The target is the molybdopterin synthase sulfur carrier subunit from a Hyphomicrobiales bacterium: MHITLQTFGAFRQFGQNIRLELSDDAKVADLRSPLIAALAEFGANFDIAGLVGSSRFATETEILEEDAILHNGNLITILPPVSGG

The starting binder is an antibody Fv: VH: EVQLVESGPALVKPTQTLTLTCSFSGFSSSSLILRISWIRQPPGKALEWLALIEGPLDPNYITYSSSLKTRLTISKDTSKSQVVLTMTNMDPVDTATYYCAREKVGSDEDDLYIDLWGRGTLVTVSS VL: QPVLTQPPSASGTPGQRVTISCSGSSSNIGRYGVSWYQQVPGTAPKLLIYGNSNRASGVPDRFSGSKSATSASLAISGLQSEDEADYYCAAADDSNISALVFGGGTKLTVL

The site includes strand residues Gln6, Asn17, Arg19 and Leu79, a helical stretch around Arg12, and loops carrying Phe8, Gln16, Glu60 to Ile63, and Pro80 to Val82. Heavy and light chain residues take the prefixes H: and L:, and unprefixed residues belong to the target. Numbering is sequential along each chain, with no antibody scheme applied.

All structures and binding outcomes here are computer predictions, not measurements. Each trial mutates the incumbent, the best design so far, and is compared with it.

## Trial 1: Three loops

Q: What does H:P59L+H:S107P+L:I97P do to the starting design?

A: Predicted affinity increases greatly, and this design becomes the incumbent. In CDR-H2, H:Leu59 lies against Leu79, whereas the proline met Val82. H:Tyr61 also reaches Leu79, H:Leu57 meets Ile63, and H:Arg35 gains a hydrogen bond to Gln6. In CDR-L3, L:Pro97 gives up Gln13 and Gly15 but keeps the Arg12 contact and the backbone hydrogen bond to Gln16.

In CDR-H3, H:Pro107 loses the serine's backbone bond to Arg19, while H:Leu32 and H:Val105 lose theirs to Glu60 and Gln6. Better hydrophobic cover may outweigh these losses, but no single mutation can take the credit.

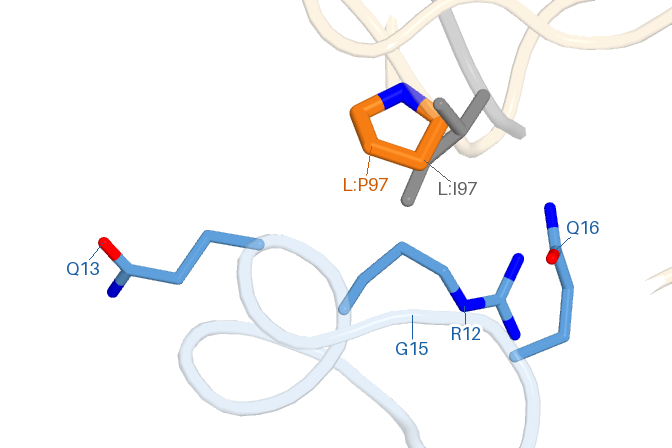
L:I97P beside Arg12, Gln13, Gly15 and Gln16, with the old side chain gray, the new one orange and target residues blue. Dashes in these pictures mark polar contacts in a single prediction; the description keeps to bonds found in a majority of the models.

## Trial 2: An amide and two leucines

Q: How does H:E54Q+H:P107L+L:P97L fare?

A: The modelled interaction gets much weaker. H:Gln54 in CDR-H2 still touches Phe8 but has no charge for the glutamate's salt bridge with Arg12. H:Leu107 regains the backbone bond to Arg19, and L:Leu97 adds one to Arg12. Elsewhere, the H:Arg35 bond to Gln6 and some hydrophobic CDR-H2 contacts go. The lost salt bridge is a plausible cause, though it is not isolated.

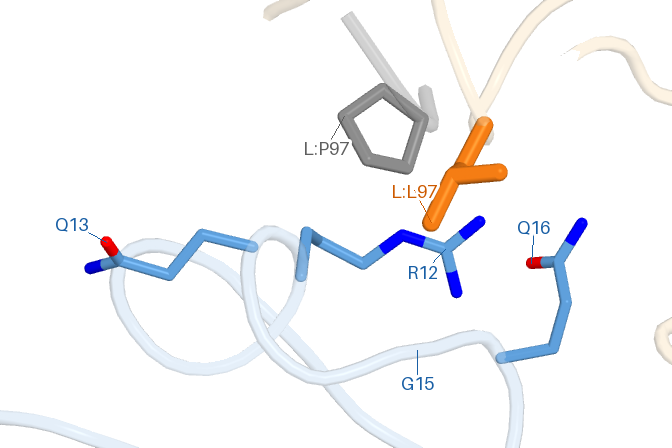
L:P97L with Arg12, Gln13, Gly15 and Gln16.

## Trial 3: Serine to asparagine

Q: What follows from L:S98N alone?

A: It is predicted to be strongly deleterious. L:Ser98 in CDR-L3 hydrogen bonds to Arg12, and with asparagine the complex can no longer be modelled reliably. Both side chains are polar, so the amide's extra size or different geometry may be the problem.

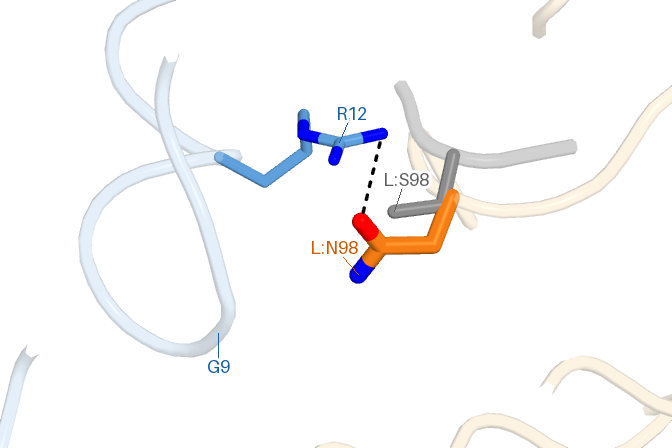
L:S98N near Gly9 and Arg12.

## Trial 4: CDR-H1 and CDR-H2

Q: Where does H:S30N+H:R35K+H:P56A lead?

A: Computed binding goes down sharply. H:Lys35 touches Phe8 and keeps a positive charge near Arg12, but lacks the arginine's hydrogen bond to Gln6. H:Ala56 retains Leu79 and loses the proline's contact with Phe8. H:Asn30 only grazes Thr61. The changes at H:35 and H:56 are the likelier causes, since each removes a contact.

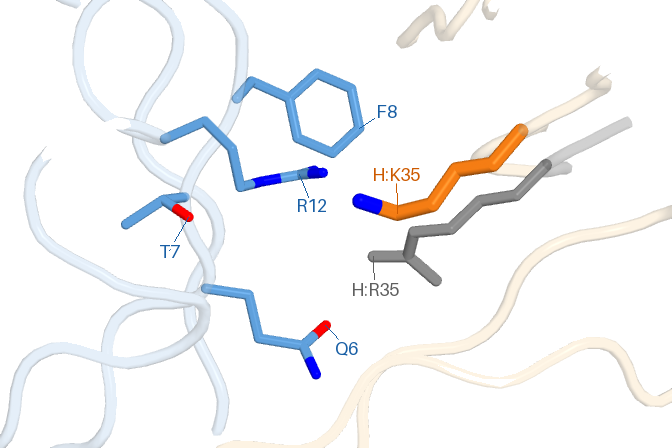
H:R35K with Gln6, Thr7, Phe8 and Arg12.

## Trial 5: CDR-H3 and CDR-L3

Q: What is the effect of H:G106A+H:P107G+L:A92D?

A: Predicted affinity is far lower. The binder shifts on the target, and H:Ala106 lacks the glycine's backbone bond to Asn17. H:Gly107 makes no lasting contact, and L:Asp92 brushes Gln16 as the alanine did. CDR-H2 loses contacts with Phe8 and Ile63. The added methyl group or the new charge could disturb the loops, but the three effects cannot be separated here.

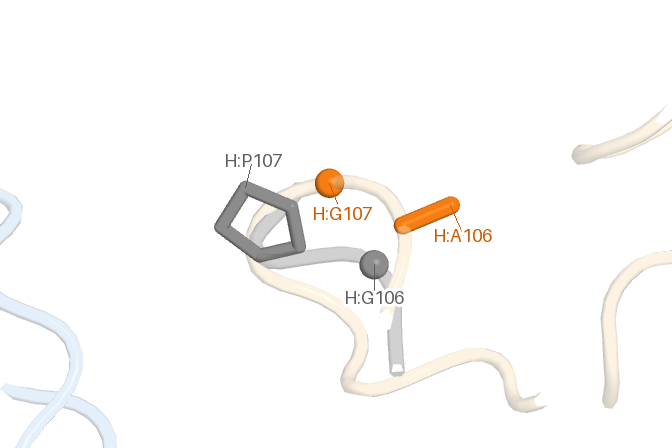
H:P107G and H:G106A, with the old binder laid onto the new pose and no target residue close enough to draw.

## Trial 6: Leucine to glycine

Q: How does the interface respond to H:L57G?

A: The modelled interaction gets weaker. H:Leu57 rests against Ile63, and glycine has no side chain to replace it. H:Ile33 and H:Pro56 also lose Phe8, and H:Arg35 loses Gln6, although H:Leu32 regains its bond to Glu60. The leucine probably supplies hydrophobic contact and helps seat its neighbours.

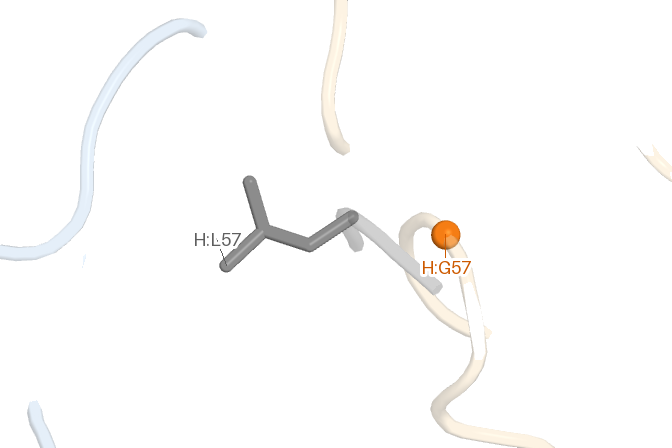
H:L57G, with the old binder laid onto the new pose and no target residue near enough to show.

## Trial 7: An aromatic ring

Q: What happens with H:L112F?

A: Predicted affinity decreases greatly. H:Leu112 in CDR-H3 only skims Gln16, while phenylalanine sits firmly against it. However, the hydrogen bonds from H:Arg35 to Gln6 and from the H:Glu109 backbone to Asn17 disappear, and H:Tyr61 leaves Gly9. The larger ring may make its contact by displacing others.

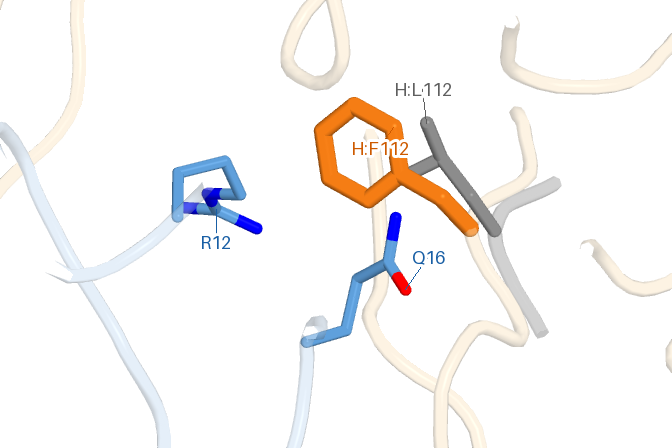
H:L112F beside Arg12 and Gln16.

## Trial 8: Branched side chains and a longer acid

Q: What does H:E54I+H:P56V+H:D111E bring?

A: Computed binding goes far down, and the binder's placement becomes uncertain. In the incumbent, H:Glu54 pairs with Arg12, H:Pro56 covers Phe8 and Leu79, and H:Asp111 hardly meets Gln16. Isoleucine cannot form a salt bridge, so this result, like trial 2, suggests that the charge at H:54 matters. Losing the proline's rigid ring could also contribute.

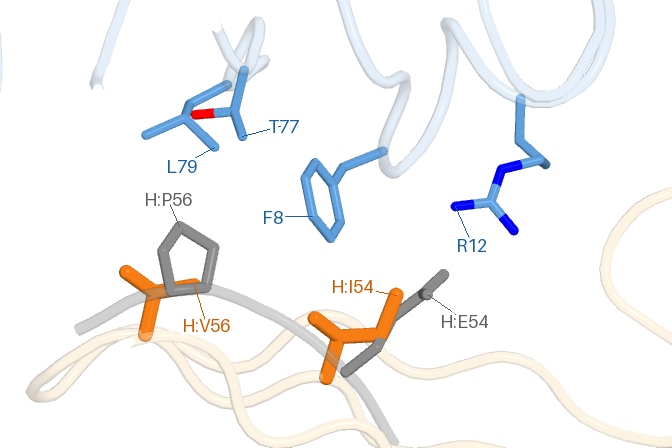
H:P56V and H:E54I, laid onto the earlier design's pose, with Phe8, Arg12, Thr77 and Leu79.

## Trial 9: Aspartate to glutamate

Q: What difference does H:D110E make?

A: Predicted affinity is lower. H:Asp110 in CDR-H3 hydrogen bonds to the Asn17 backbone. Glutamate bonds to the Gln16 backbone instead and lies along Gly15 and Gln16. Other backbone bonds appear, but H:Pro56 loses Phe8. The charge is unchanged, so the extra length seems to suit this spot less well.

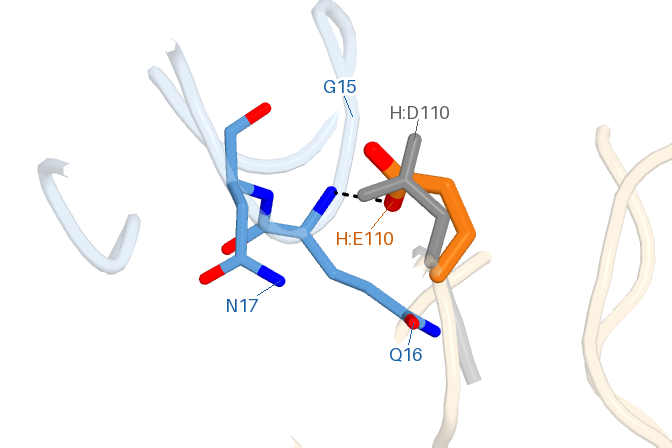
H:D110E with Gly15, Gln16 and Asn17.

## Trial 10: CDR-H3 and CDR-L1

Q: How does H:D110Q+L:R31H+L:Y32K compare with the incumbent?

A: The combination is predicted to be deleterious. H:Gln110 keeps the bond to the Asn17 backbone and, like glutamate, extends to Gly15 and Gln16. L:His31 loses the long arginine's hydrogen bond to the Phe14 backbone, and L:Lys32 only brushes Gln16, where the tyrosine ring lay against it. Those light chain losses may outweigh the new contacts.

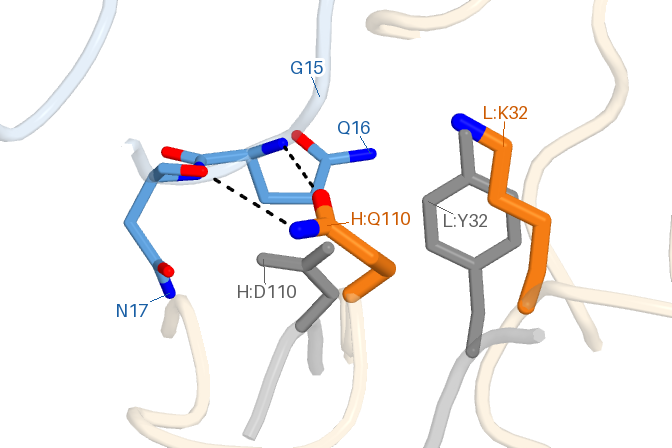
H:D110Q and L:Y32K near Gly15, Gln16 and Asn17.

## Trial 11: Two tyrosines and a valine

Q: What comes of H:Y61S+H:V105A+L:Y32W?

A: The modelled interaction gets far weaker, with no dependable binding pose. H:Tyr61 in CDR-H2 spans Phe8, Gly9, Leu79, Pro80 and Val82, and hydrogen bonds to the Pro80 backbone. Serine is too small to cover that surface, which makes it the leading suspect. H:Val105 and L:Tyr32 both touch Gln16, so resizing them may matter too.

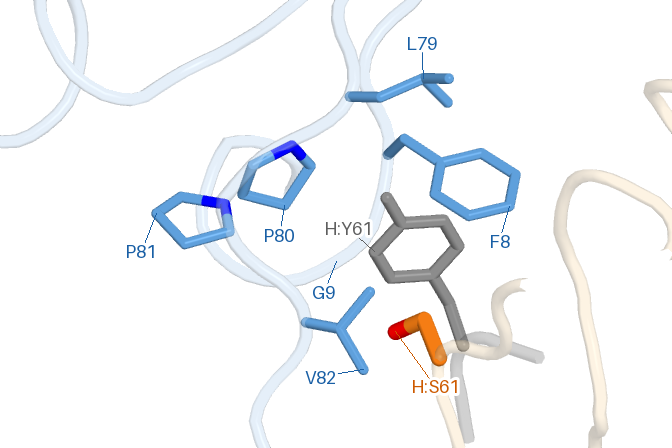
H:Y61S with Phe8, Gly9, Leu79, Pro80, Pro81 and Val82.

## Trial 12: Serine to glutamate

Q: What does H:S30E change?

A: It is predicted to be about neutral, and the incumbent stays. Neither side chain makes a lasting target contact from this CDR-H1 position, so the new charge probably has little to act on.

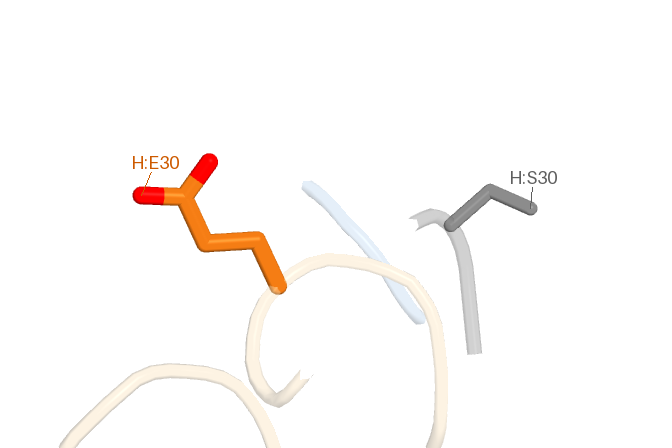
H:S30E, with the old binder laid onto the new pose and no target residue within drawing range.

## Trial 13: Proline to glycine

Q: How does H:P107G fare by itself?

A: Predicted affinity increases, and this design becomes the incumbent. The proline only grazed Thr4, Asn17 and Arg19, whereas H:Gly107 makes a backbone hydrogen bond to Arg19. H:Asp110 gains a hydrogen bond to Asn17 and a salt bridge with Arg19, while H:Val105 leaves Gln16 and H:Glu109 leaves Asn17.

Glycine's flexibility and free backbone NH probably let CDR-H3 settle along this strand. Leucine also bonded to Arg19 in trial 2, so that bond alone is no guarantee. The loss in trial 5 now points to H:G106A, L:A92D or their combination with this glycine.

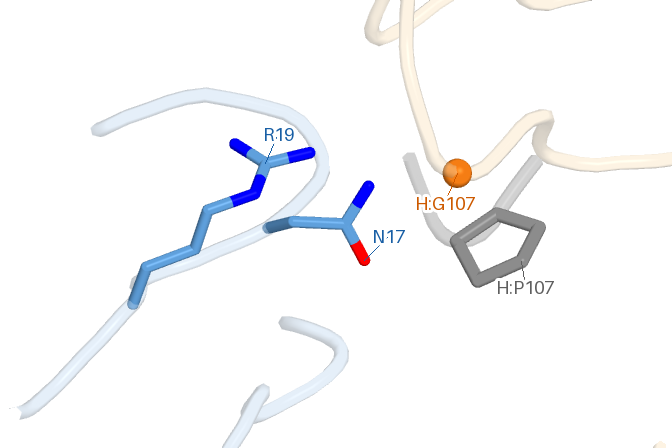
H:P107G beside Asn17 and Arg19.

## Trial 14: Arginine, tryptophan and aspartate

Q: What does H:G106R+H:L112W+L:S98D do to the new incumbent?

A: Computed binding goes down steeply, and no trustworthy pose remains. H:Gly106 bonds to Asn17 through its backbone, while H:Leu112 and L:Ser98 lightly touch Gln16 and Arg12. All three replacements are larger, as were those tried earlier at these positions. Crowding is a reasonable guess, even though aspartate could in principle pair with Arg12.

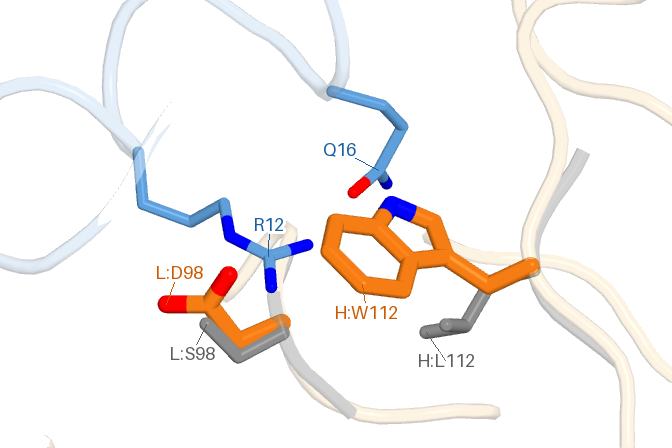
H:L112W and L:S98D, laid onto the earlier design's pose, with Arg12 and Gln16.

## Trial 15: Glutamate to leucine

Q: What is the result of H:E109L?

A: Predicted affinity decreases. H:Glu109 in CDR-H3 has no persistent target contact, and leucine only skims Asn17 and Arg19. H:Val105 gains a contact with Gln16 as H:Asp110 loses one. These small changes do not explain the result, though an acid may suit the surroundings of Arg19 better.

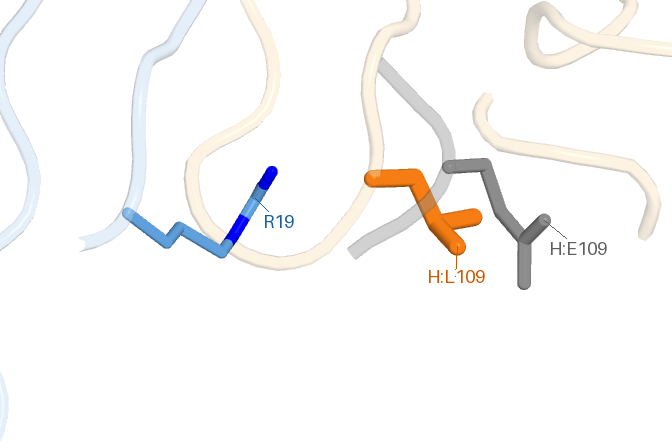
H:E109L near Arg19.

## Trial 16: CDR-H1 and CDR-L3

Q: How does H:S30N+H:R35K+L:S98N turn out?

A: Predicted affinity is much lower, and the model cannot place the binder with confidence. In the incumbent, H:Arg35 bonds to Gln6 and touches Phe8, while H:Ser30 and L:Ser98 graze Glu60 and Arg12. L:S98N alone unsettled the pose in trial 3 and may be sufficient here, so the lysine's share is unknown.

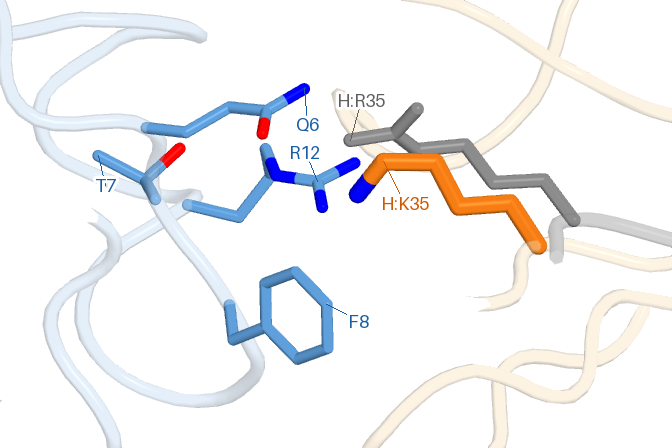
H:R35K among Gln6, Thr7, Phe8 and Arg12.

## What this target wants

The best design is the incumbent from trial 13. It differs from the start by H:P59L+H:S107G+L:I97P, with far higher predicted affinity and a confidently modelled interface.

Its sequence is: VH: EVQLVESGPALVKPTQTLTLTCSFSGFSSSSLILRISWIRQPPGKALEWLALIEGPLDLNYITYSSSLKTRLTISKDTSKSQVVLTMTNMDPVDTATYYCAREKVGGDEDDLYIDLWGRGTLVTVSS VL: QPVLTQPPSASGTPGQRVTISCSGSSSNIGRYGVSWYQQVPGTAPKLLIYGNSNRASGVPDRFSGSKSATSASLAISGLQSEDEADYYCAAADDSNPSALVFGGGTKLTVL

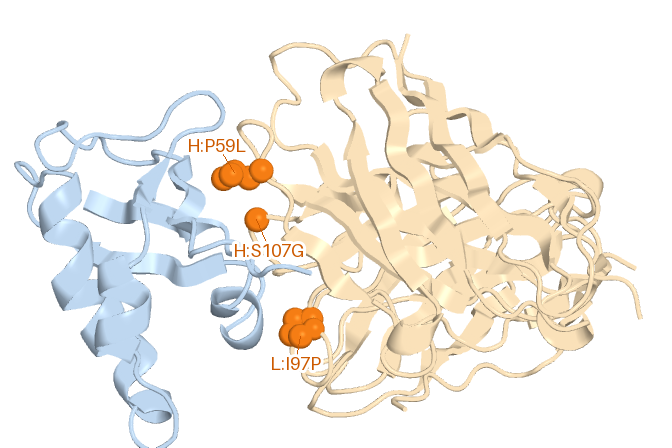
The whole final complex, with the target pale blue, the binder pale orange and side chains that differ from the start as orange spheres.

The predictions favor hydrophobic cover over Phe8, Leu79 and Ile63, supplied by H:Ile33, H:Pro56, H:Leu57, H:Leu59 and the broad ring of H:Tyr61. Beside that patch they favor an acid at H:54 to pair with Arg12 and arginine at H:35 to reach Gln6. Among these choices, only H:Leu57 is tested alone.

Along Asn17 and Arg19, they favor glycines at H:106 and H:107 for backbone hydrogen bonds, a short acid at H:110, and glutamate over leucine at H:109. On the light chain, the preferred design holds Phe14, Gln16 and Arg12 with the long L:Arg31, the aromatic L:Tyr32 and the compact L:Pro97.

The predictions argue against enlarging H:Leu112 or L:Ser98, lengthening H:Asp110 or stripping H:Leu57. More tentatively, they also disfavor removing the charge of H:Glu54, shrinking H:Tyr61 or adding a side chain at H:106.